How a small three-helix binder meets a tetratricopeptide repeat protein

The target is a tetratricopeptide repeat protein from Alloprevotella tannerae, and the chain shown may be one domain of it. Repeats of this kind are pairs of helices that often serve as docking surfaces for other proteins.

Target sequence: MRELGDLHSGLLGEQGNIQTAWQWYERAAAAGDAAAQNRLGILCENGMGRPRDFAAAAHWYELAAASGETLARFNLALLLSTGRGLQQDGERALQLLAEVAATGDGMGDYYMAELLEKGRGVARDLPAAIRHYEAARAKGVDEAVYALGRLYFAEGQFTVARPYLEAALGLGGNLTRQADRLLQQMPPTD

The starting design is a 65-residue minibinder.

Starting binder sequence: SIEELEEFEDDIDLDDLDNDEDSFDAFIDELQEVFESSGDVSDEAIDVFLEIARMVRRHMIDNND

Here is the predicted structure of the unmutated complex.
């Protein structure tokens, strides 16, 4: 499927990449390829190359999730939690994320924690959010280290937040930059 | 190349993005220009392109509450 996509991009010039992605993923998705269905969902959700369409994104994510595509379960859960393209259903979102977590994928725990921390379509529950962030961290999800630091910082628990934010400084990229910003805003130690 | 996308990702300051759909659309336009100029449509490059968009969307949802 991809050989012609590479050639078309080189021949079609500046705007050929996104149109090539659409052409290839539409064909593969029509053939039942769950990864391609998920990629079309992302393209639809974010308006990449065509106008944003949350309902179409939800449709593609539903198909991919039904085929067992773990990333589509995550993406569908996000749409459910915010009510974009389909009716808001935080309980269904948590169920999908729990299924992901049950496979050992700590991103399921991480997203469950975020839903509970923010109260997206479910009641806000900080103790449960912390437990799920810790579960995600135990499974190697580096984002959970920063999330715990940010959560304690937002609650004004700076002594508890500091070691998490200091650990996040070593994680790289945006996690390091965000952790450093929060550390700069904290009261001095001693 | 995929490196152009990765450099673009490293330069994103998520705290500077306004939390509205017009700001997201402007970001997506900029990301798409980088993707097109990269000349790379491998599955790896497409996955980086899609992940950057998903990361930013994720951040904006988190700050909408």
């Amino acid at each position: 499927m991809r050989e012609l996509g590479d050639l078309h991009s080189g021949l079609l010039g500046e705007q050929g990449n996104i149109q090539t992605a659409w052409q290839w993923y539409e064909r593969a998705a029509a053939a039942g390829d769950a990864a391609a269905q998920n990629r079309l969902g992302i393209l639809c959700e974010n308006g990449m190359g065509r106008p944003r369409d949350f309902a179409a994104a939800a449709h593609w994510y539903e198909l991919a999730a039904a085929s067992g595509e773990t990333l589509a379960r995550f993406n569908l859960a996000l749409l459910l939690s915010t009510g974009r393209g389909l009716q808001q259903d935080g309980e269904r979102a948590l169920q999908l994320l729990a299924e992901v977590a049950a496979t050992g994928d700590g991103m399921g725990d991480y997203y469950m924690a975020e839903l509970l921390e923010k109260g997206r379509g479910v009641a806000r529950d900080l103790p449960a959010a912390i437990r799920h962030y810790e579960a995600a961290r135990a499974k190697g999800v580096d984002e959970a280290v920063y999330a715990l630091g940010r959560l304690y910082f937002a609650e004004g628990q700076f002594t508890v937040a500091r070691p998490y934010l200091e650990a996040a400084l070593g994680l790289g990229g945006n996690l390091t930059r965000q952790a450093d910003r929060l550390l700069q805003q904290m009261p001095p130690t001693d | 190349s995929i490196e152009e996308l990765e450099e673009f990702e490293d330069d994103i300051d998520l705290d500077d993005l306004d939390n509205d759909e017009d700001s997201f659309d402007a970001f997506i336009d900029e990301l798409q220009e980088v993707f097109e100029s990269s000349g790379d449509v491998s599955d790896e490059a497409i996955d980086v392109f899609l992940e950057i968009a998903r990361m930013v969307r994720r951040h904006m949802i988190d700050n909408n509450d």

The binder folds into three helices. The loop after helix 1 lies by the target's Asn174, Arg177 and Arg181. Helix 2 runs along the target's Asn17, Ile18 and Met48, and helix 3 crosses its Arg39, Ile42 and Met48 before ending near Arg120. The binder is rich in acids, while this face of the target offers many arginines around greasy patches. Structures and effects alike are computed, not measured: each effect comes from comparing the interface scores that a structure prediction model gives a mutant and its template, the design it was made from.

The first mutant carries p.Ile12Leu/p.Val41Gly/p.Leu50Phe. In the template, loop residue Ile12 hydrogen-bonds through its backbone to the target's Arg177, Val41 rests on its Ser9 and Asn17, and Leu50 in helix 3 covers its Arg39, Ile42, Leu43 and Met48. The mutant is inferior by the score, so the template stays. Phe50 keeps those contacts and adds the target's Tyr25, but Gly41 has no side chain to rest on Asn17, a likely cost. The whole pose also shifts, so no single mutation can be blamed.

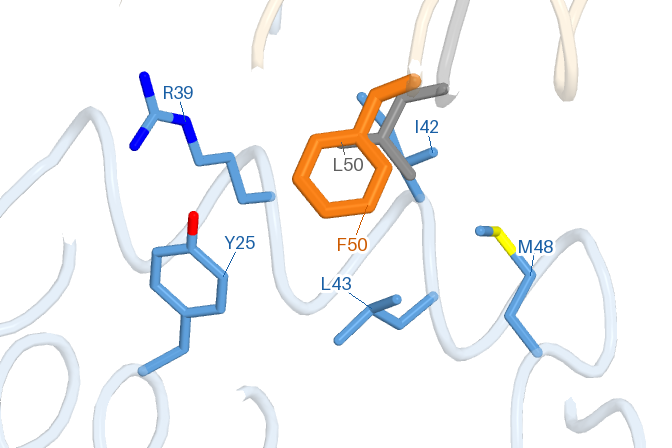
p.Leu50Phe beside the target's Tyr25, Arg39, Ile42, Leu43 and Met48, with the old side chain gray, the new one orange and the target's residues blue. These views use one predicted model apiece and draw its polar contacts as dashes; some don't hold up in repeat predictions, and the text doesn't count them.

Next comes p.Leu31Val/p.Asp43Tyr/p.Ala53Arg/p.Asp65Ala. Ala53 sits against the target's Asn46 and Met48, and Asp43 hydrogen-bonds to its Tyr25; Leu31 and Asp65 are only marginally in contact. The predicted effect is strongly negative, and the template is kept. The model gives no trustworthy placement for this mutant, so its new contacts cannot be read. A long, charged arginine in place of small Ala53 may be hard to fit beside Met48, but four changes came together.

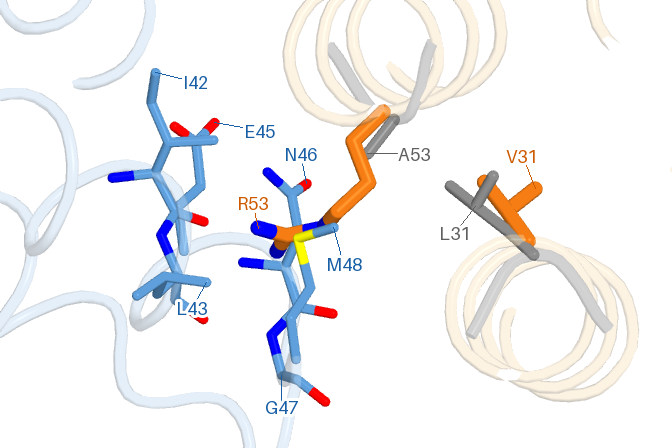
p.Ala53Arg and p.Leu31Val, laid onto the earlier design's pose, near the target's Ile42, Leu43, Glu45, Asn46, Gly47 and Met48.

The mutant p.Glu36Asp/p.Arg54Glu/p.Asp62Glu alters three charged residues. The side chain of Glu36 hydrogen-bonds to the target's backbone at Gly16, Asn17 and Ile18, Arg54 lies on its Ile42 and Leu71, and Asp62 forms a salt bridge with its Arg120. Binding is predicted to be essentially unchanged, and the template stays. Asp36 keeps the bonds at Asn17 and Ile18, perhaps because it is still an acid. Glu54 gains a hydrogen bond to the target's Asn46 but nears its Glu45, while Glu62 trades Arg120 for Tyr111.

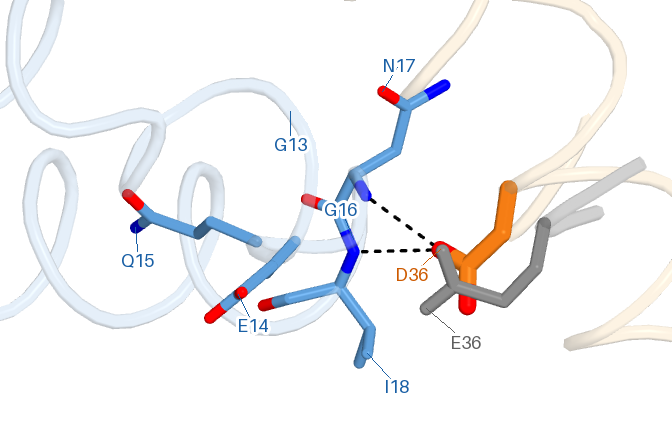
p.Glu36Asp beside the target's Gly13, Glu14, Gln15, Gly16, Asn17 and Ile18.

A single mutation follows, p.Glu9Lys in helix 1, where Glu9 has no steady contact with the target. It is computed to be favorable, and this mutant becomes the template. Lys9 makes no steady contact either, and the contacts do not explain the gain.

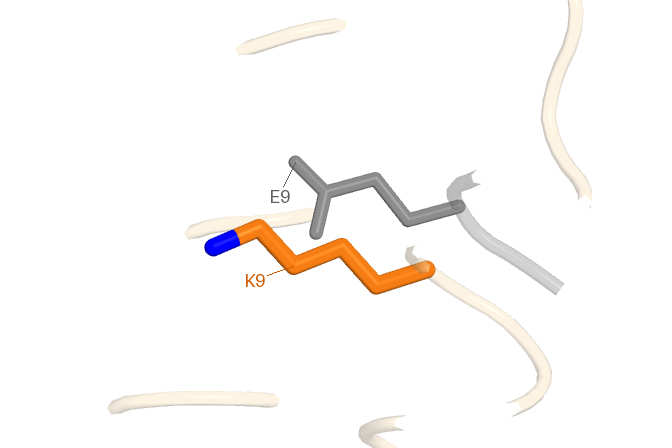
p.Glu9Lys in helix 1, with no target residue close enough to be drawn.

On that template, p.Leu31Arg/p.Phe35Leu/p.Phe49Val/p.Asp65Glu changes two aromatic residues. Phe35 lies on the target's Asn17 and Ile18, Phe49 on its Ile18 and Met48, and Asp65 pairs with its Arg120. The mutant is far inferior by the score and is dropped. Its pose is too uncertain to yield contacts. Leucine and valine are smaller than phenylalanine and may cover less of the greasy surface, though the other two mutations could share the blame.

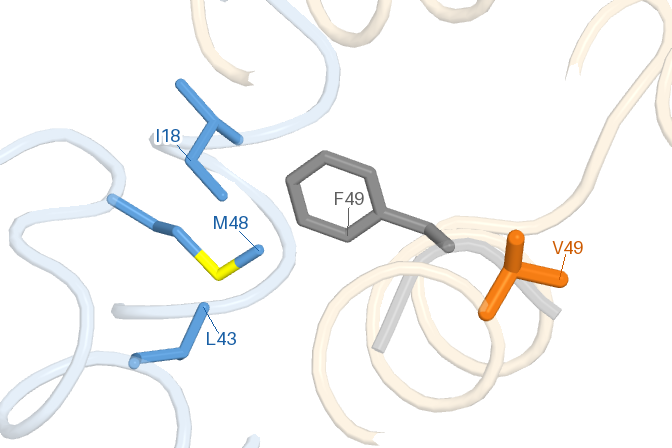
p.Phe49Val, laid onto the earlier design's pose, near the target's Ile18, Leu43 and Met48.

The mutant p.Phe35Trp/p.Val41Gly/p.Leu50Phe brings back two mutations from the first mutant, now with a tryptophan. Phe35 touches the target's Asn17 and Ile18, Val41 its Asn17 and Thr20, and Leu50 its Arg39, Ile42, Leu43 and Met48. This combination is predicted to improve binding by a large margin, and all three mutations enter the template. Trp35 now reaches the target's Gly16 as well, and Phe50 holds the same four residues as Leu50. The larger aromatic surface at position 35 may help, but the trio is not separated.

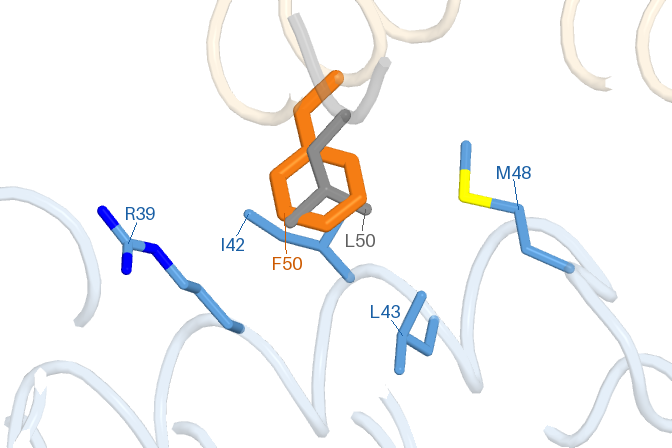
p.Leu50Phe beside the target's Arg39, Ile42, Leu43 and Met48.

Four mutations come next: p.Ile12Leu/p.Asp22Glu/p.Phe49Met/p.Arg57Asp. Ile12 bonds through its backbone to the target's Asn174 and Arg177, Asp22 touches nothing steadily, Phe49 lies on its Met48, and Arg57 sits close to two like charges, its Arg52 and Arg84. The predicted effect is positive, and the mutant becomes the template. Asp57 forms salt bridges with both arginines, so relief of repulsion is a plausible reason, despite the nearby target Glu45. Leu12 and Met49 keep the old contacts.

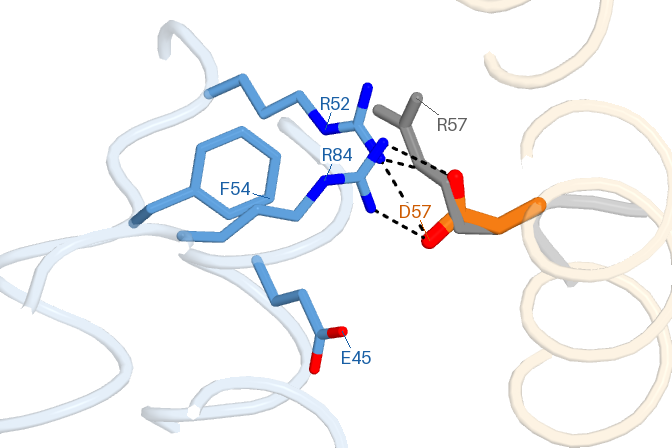
p.Arg57Asp beside the target's Glu45, Arg52, Phe54 and Arg84.

In p.Ile28Leu/p.Glu36Gln/p.Asp43Val/p.Asp47Gln, three acids lose their charge. Asp43 and Asp47 both form salt bridges with the target's Arg39, the side chain of Glu36 bonds to its Ile18 backbone, and Ile28 sits on its Met48. The combination is computed to be highly unfavorable, and the template stands. Val43 turns to the target's Asp6, Gln47 merely lies near Arg39, and Leu28 moves to Asn46. Losing both negative partners of Arg39 probably hurts.

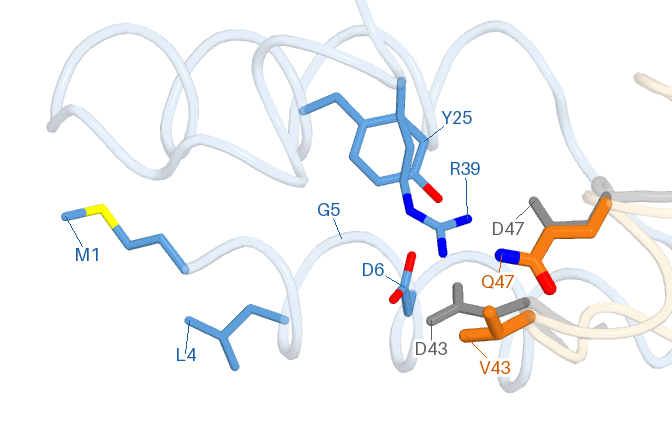
p.Asp43Val and p.Asp47Gln near the target's Met1, Leu4, Gly5, Asp6, Tyr25 and Arg39.

The mutant p.Gln32Leu/p.Asp57Ser/p.Ile61Leu touches helices 2 and 3. The side chain of Gln32 bonds to the target's Gly49 backbone, Asp57 pairs with its Arg52 and Arg84, and Ile61 rests on its Thr82 and Arg84. By the score it is inferior, and it is set aside. Leu32 gains the target's Met48 but cannot make the Gly49 bond, and Leu61 stays on Thr82. Uncharged Ser57 cannot pair with the two arginines, which may account for part of the loss.

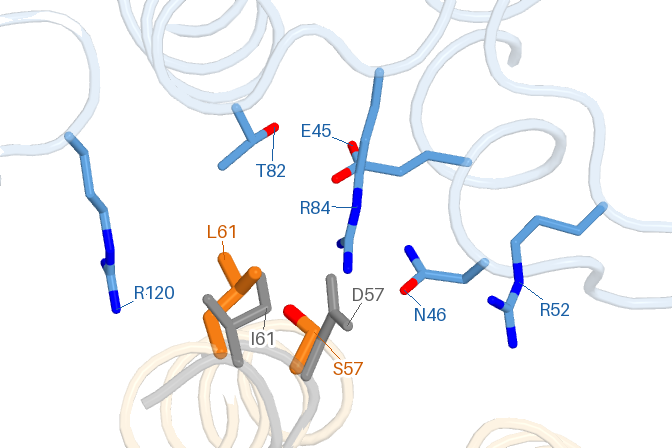
p.Ile61Leu and p.Asp57Ser near the target's Glu45, Asn46, Arg52, Thr82, Arg84 and Arg120.

With p.Asp10Asn/p.Ser42Leu/p.Phe50Leu, position 50 returns to its starting residue. Asp10 bonds through its backbone to the target's Arg177, Ser42 is just within reach of its Ser9, and Phe50 covers its Arg39, Ile42, Leu43 and Met48. Binding is predicted to be greatly impaired, and the template remains. Asn10 keeps its bond and Leu42 rests on the target's Gly16, but Leu50 reaches only Ile42 and Met48. The loss of aromatic surface may matter in this template, although Leu50 touched all four residues in the starting design.

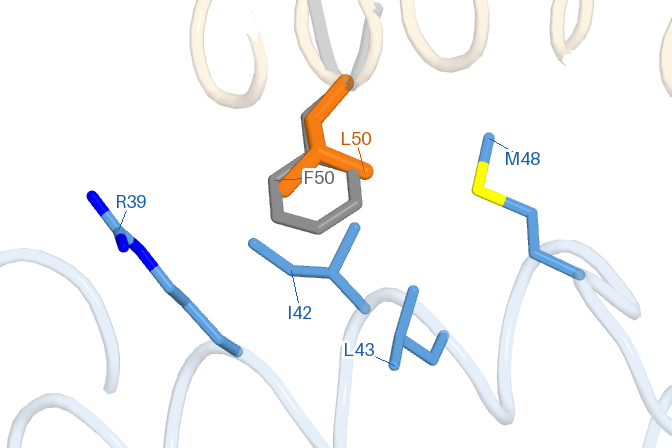
p.Phe50Leu beside the target's Arg39, Ile42, Leu43 and Met48.

The mutant p.Leu12Gln/p.Asp13Thr/p.Phe24Tyr/p.Glu36Arg spans the loop and helix 2. Leu12 uses its backbone to bond the target's Asn174 and Arg177, Asp13 pairs with its Arg181, Phe24 lies on its Asn46 and Arg52, and the side chain of Glu36 bonds to its Ile18 backbone. The predicted effect is negative, and the template is unchanged. Gln12 keeps both bonds and Tyr24 gains one to Asn46, but Arg36 loses the link to Ile18. Thr13, without a charge, cannot pair with Arg181, a likely weakness.

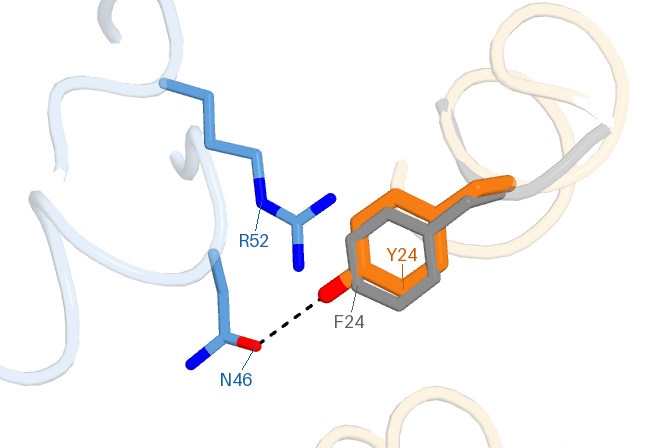
p.Phe24Tyr beside the target's Asn46 and Arg52.

In p.Leu14Arg/p.Gly41Asn/p.Asp43Val, Leu14 rests on the target's Asn174 and bonds to it through its backbone, Gly41 lies near its Gly16, and Asp43 pairs with its Arg39. The mutant is far inferior by the score and is not adopted. Asn41 gains side-chain bonds to the target's Gln15 and Gly16 backbone, yet Arg14 loses its bond to Asn174, and binder residues 10 and 12 lose theirs nearby. Val43 again leaves Arg39 without that acid, a plausible part of the cost.

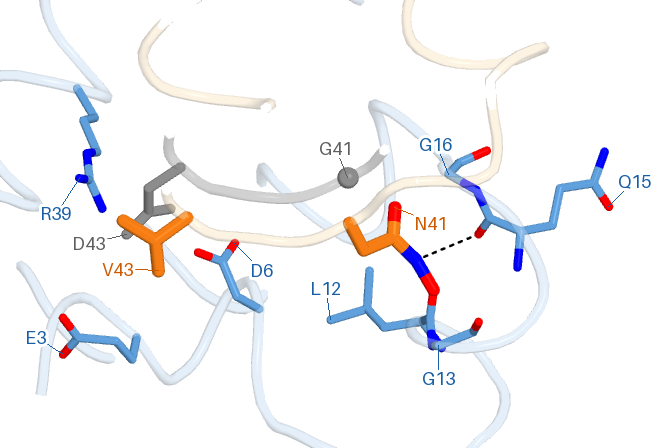
p.Gly41Asn and p.Asp43Val near the target's Glu3, Asp6, Leu12, Gly13, Gln15, Gly16 and Arg39.

The single mutation p.Glu44Ile swaps an acid for a greasy residue in helix 3, where Glu44 makes no steady contact with the target. The score barely distinguishes it from the template, which is retained. Ile44 makes no steady contact either, in keeping with a position that matters little to the interface.

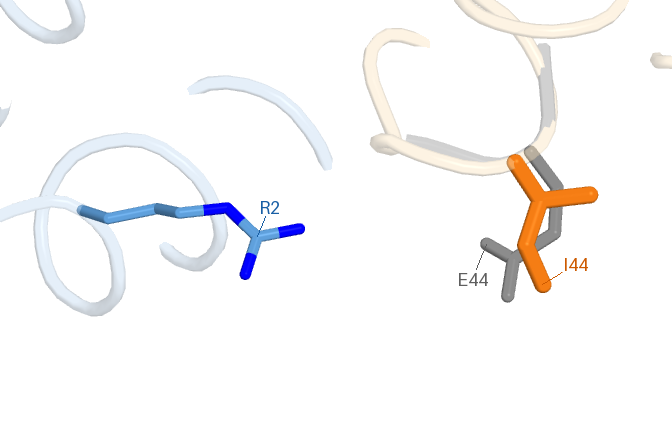
p.Glu44Ile near the target's Arg2.

Next is p.Lys9Ser/p.Asp11Leu/p.Asp40Asn/p.Asp43Arg. Lys9, Asp11 and Asp40 lie at the fringe, near the target's Asn174, Arg177 and Gly16 respectively, while Asp43 pairs with its Arg39. This set is computed to be unfavorable, and the template is kept. Asn40 gains a backbone bond to the target's Glu14, and Arg43 finds its Asp6. But Arg43 also sits against Arg39, where like charges probably repel.

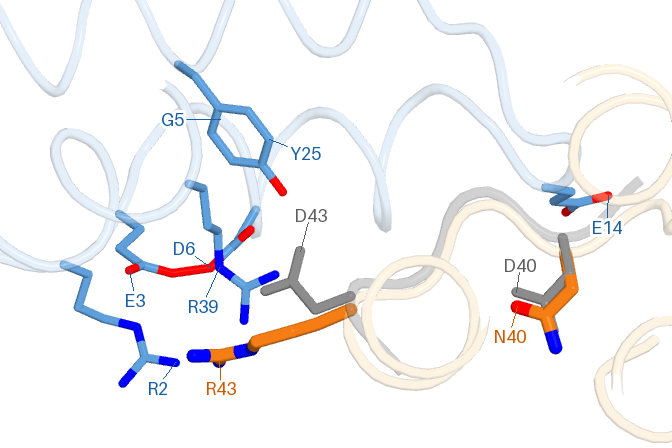
p.Asp43Arg and p.Asp40Asn near the target's Arg2, Glu3, Gly5, Asp6, Glu14, Tyr25 and Arg39.

In p.Ile28Asn/p.Gly41Met/p.Arg54Phe/p.Asp65Tyr, Ile28 rests on the target's Met48, Gly41 lies near its Gly16, Arg54 sits on its Phe74, and Asp65 pairs with its Arg120. The combination is predicted to impair binding, and the template stays. Met41 and Phe54 gain contacts, the latter with the target's Leu78 and Tyr111, so contacts alone do not explain the result. One candidate is Asn28, which bonds to the Asn46 backbone but is too polar to replace isoleucine well against Met48.

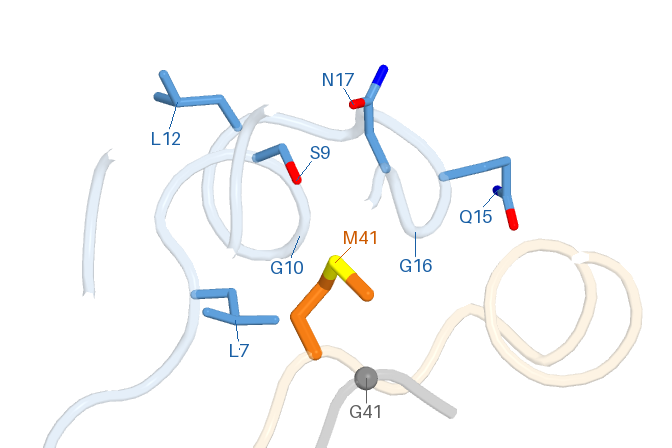
p.Gly41Met near the target's Leu7, Ser9, Gly10, Leu12, Gln15, Gly16 and Asn17.

The single mutation p.Leu12Ile restores the starting residue in the loop, where Leu12 bonds through its backbone to the target's Asn174 and Arg177. No real difference is predicted, and the template is retained. Ile12 keeps both bonds, as expected when the backbone makes them and the two side chains are so alike.

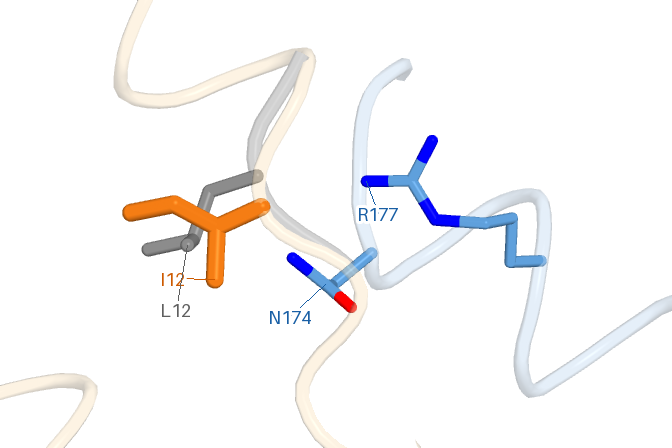
p.Leu12Ile beside the target's Asn174 and Arg177.

The mutant p.Asp13Tyr/p.Leu14Asn/p.Asp43Gln/p.Ile46Leu changes both ends of the interface. Asp13 pairs with the target's Arg181, Leu14 rests on its Asn174, Asp43 pairs with its Arg39, and Ile46 lies on its Tyr25. The predicted effect is strongly negative, and the template holds. The pose shifts: Tyr13 moves to the target's Gly172 and Gly173, Asn14 bonds through its backbone to Arg177, and Leu46 leaves Tyr25 for Leu12. Neither Tyr13 nor Gln43 can replace the lost negative charge, a probable factor.

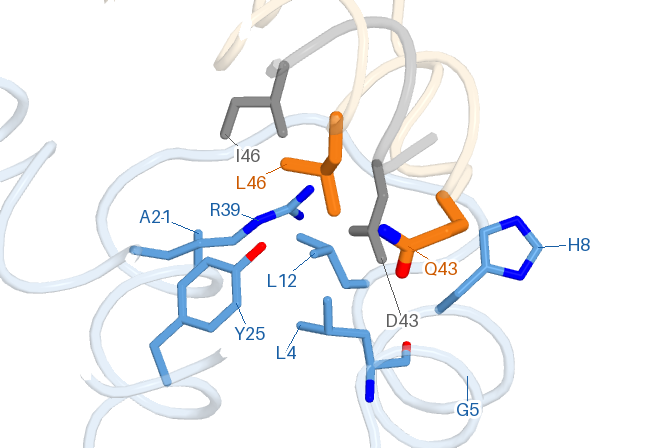
p.Asp43Gln and p.Ile46Leu near the target's Leu4, Gly5, His8, Leu12, Ala21, Tyr25 and Arg39.

The best design overall is therefore the template that came from p.Ile12Leu/p.Asp22Glu/p.Phe49Met/p.Arg57Asp. It also carries p.Glu9Lys, p.Phe35Trp, p.Val41Gly and p.Leu50Phe, and it is far superior to the starting design by the score.

Final binder sequence: SIEELEEFKDDLDLDDLDNDEESFDAFIDELQEVWESSGDGSDEAIDVMFEIARMVDRHMIDNND

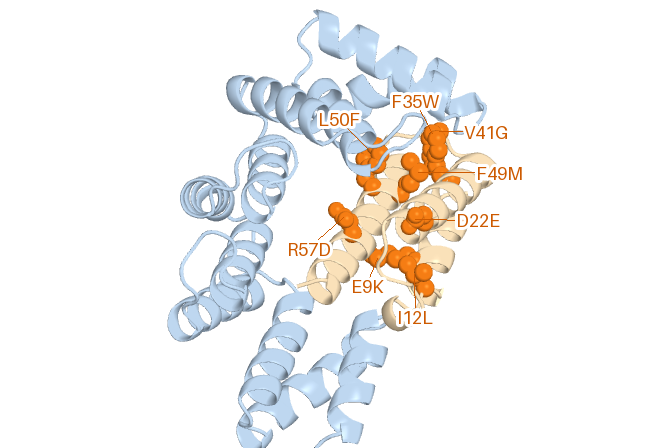
The whole final complex, with the target pale blue, the binder pale orange and the side chains that differ from the start shown as orange spheres.

What the predictions favor here is a binder that sets acids against the target's arginines and greasy side chains between them. Asp43 and Asp47 face Arg39, Asp13 faces Arg181, Asp57 faces Arg52 and Arg84, and Asp65 faces Arg120. Every mutant that changes position 43 is inferior, whether it brings Tyr, Val, Arg or Gln, though always alongside other mutations. At position 36 an acid seems to suit the target's Gly16 to Ile18 stretch: Asp appears in a mutant that holds level, Gln and Arg only in inferior ones.

Among the greasy positions, Trp35 against Gly16, Asn17 and Ile18, and Phe50 across Arg39 to Met48, belong to the most favorable combination, but p.Leu50Phe and p.Val41Gly also occur in an inferior one, so their value depends on context. Ile28 and Met49 cover Met48, and Leu14 rests on Asn174. Position 12 works through its backbone and accepts Leu or Ile equally, while position 44 tolerates even a change from acid to greasy. The things to avoid are positive charge beside Arg39, Arg52 or Arg84, and the loss of acids that already pair with an arginine.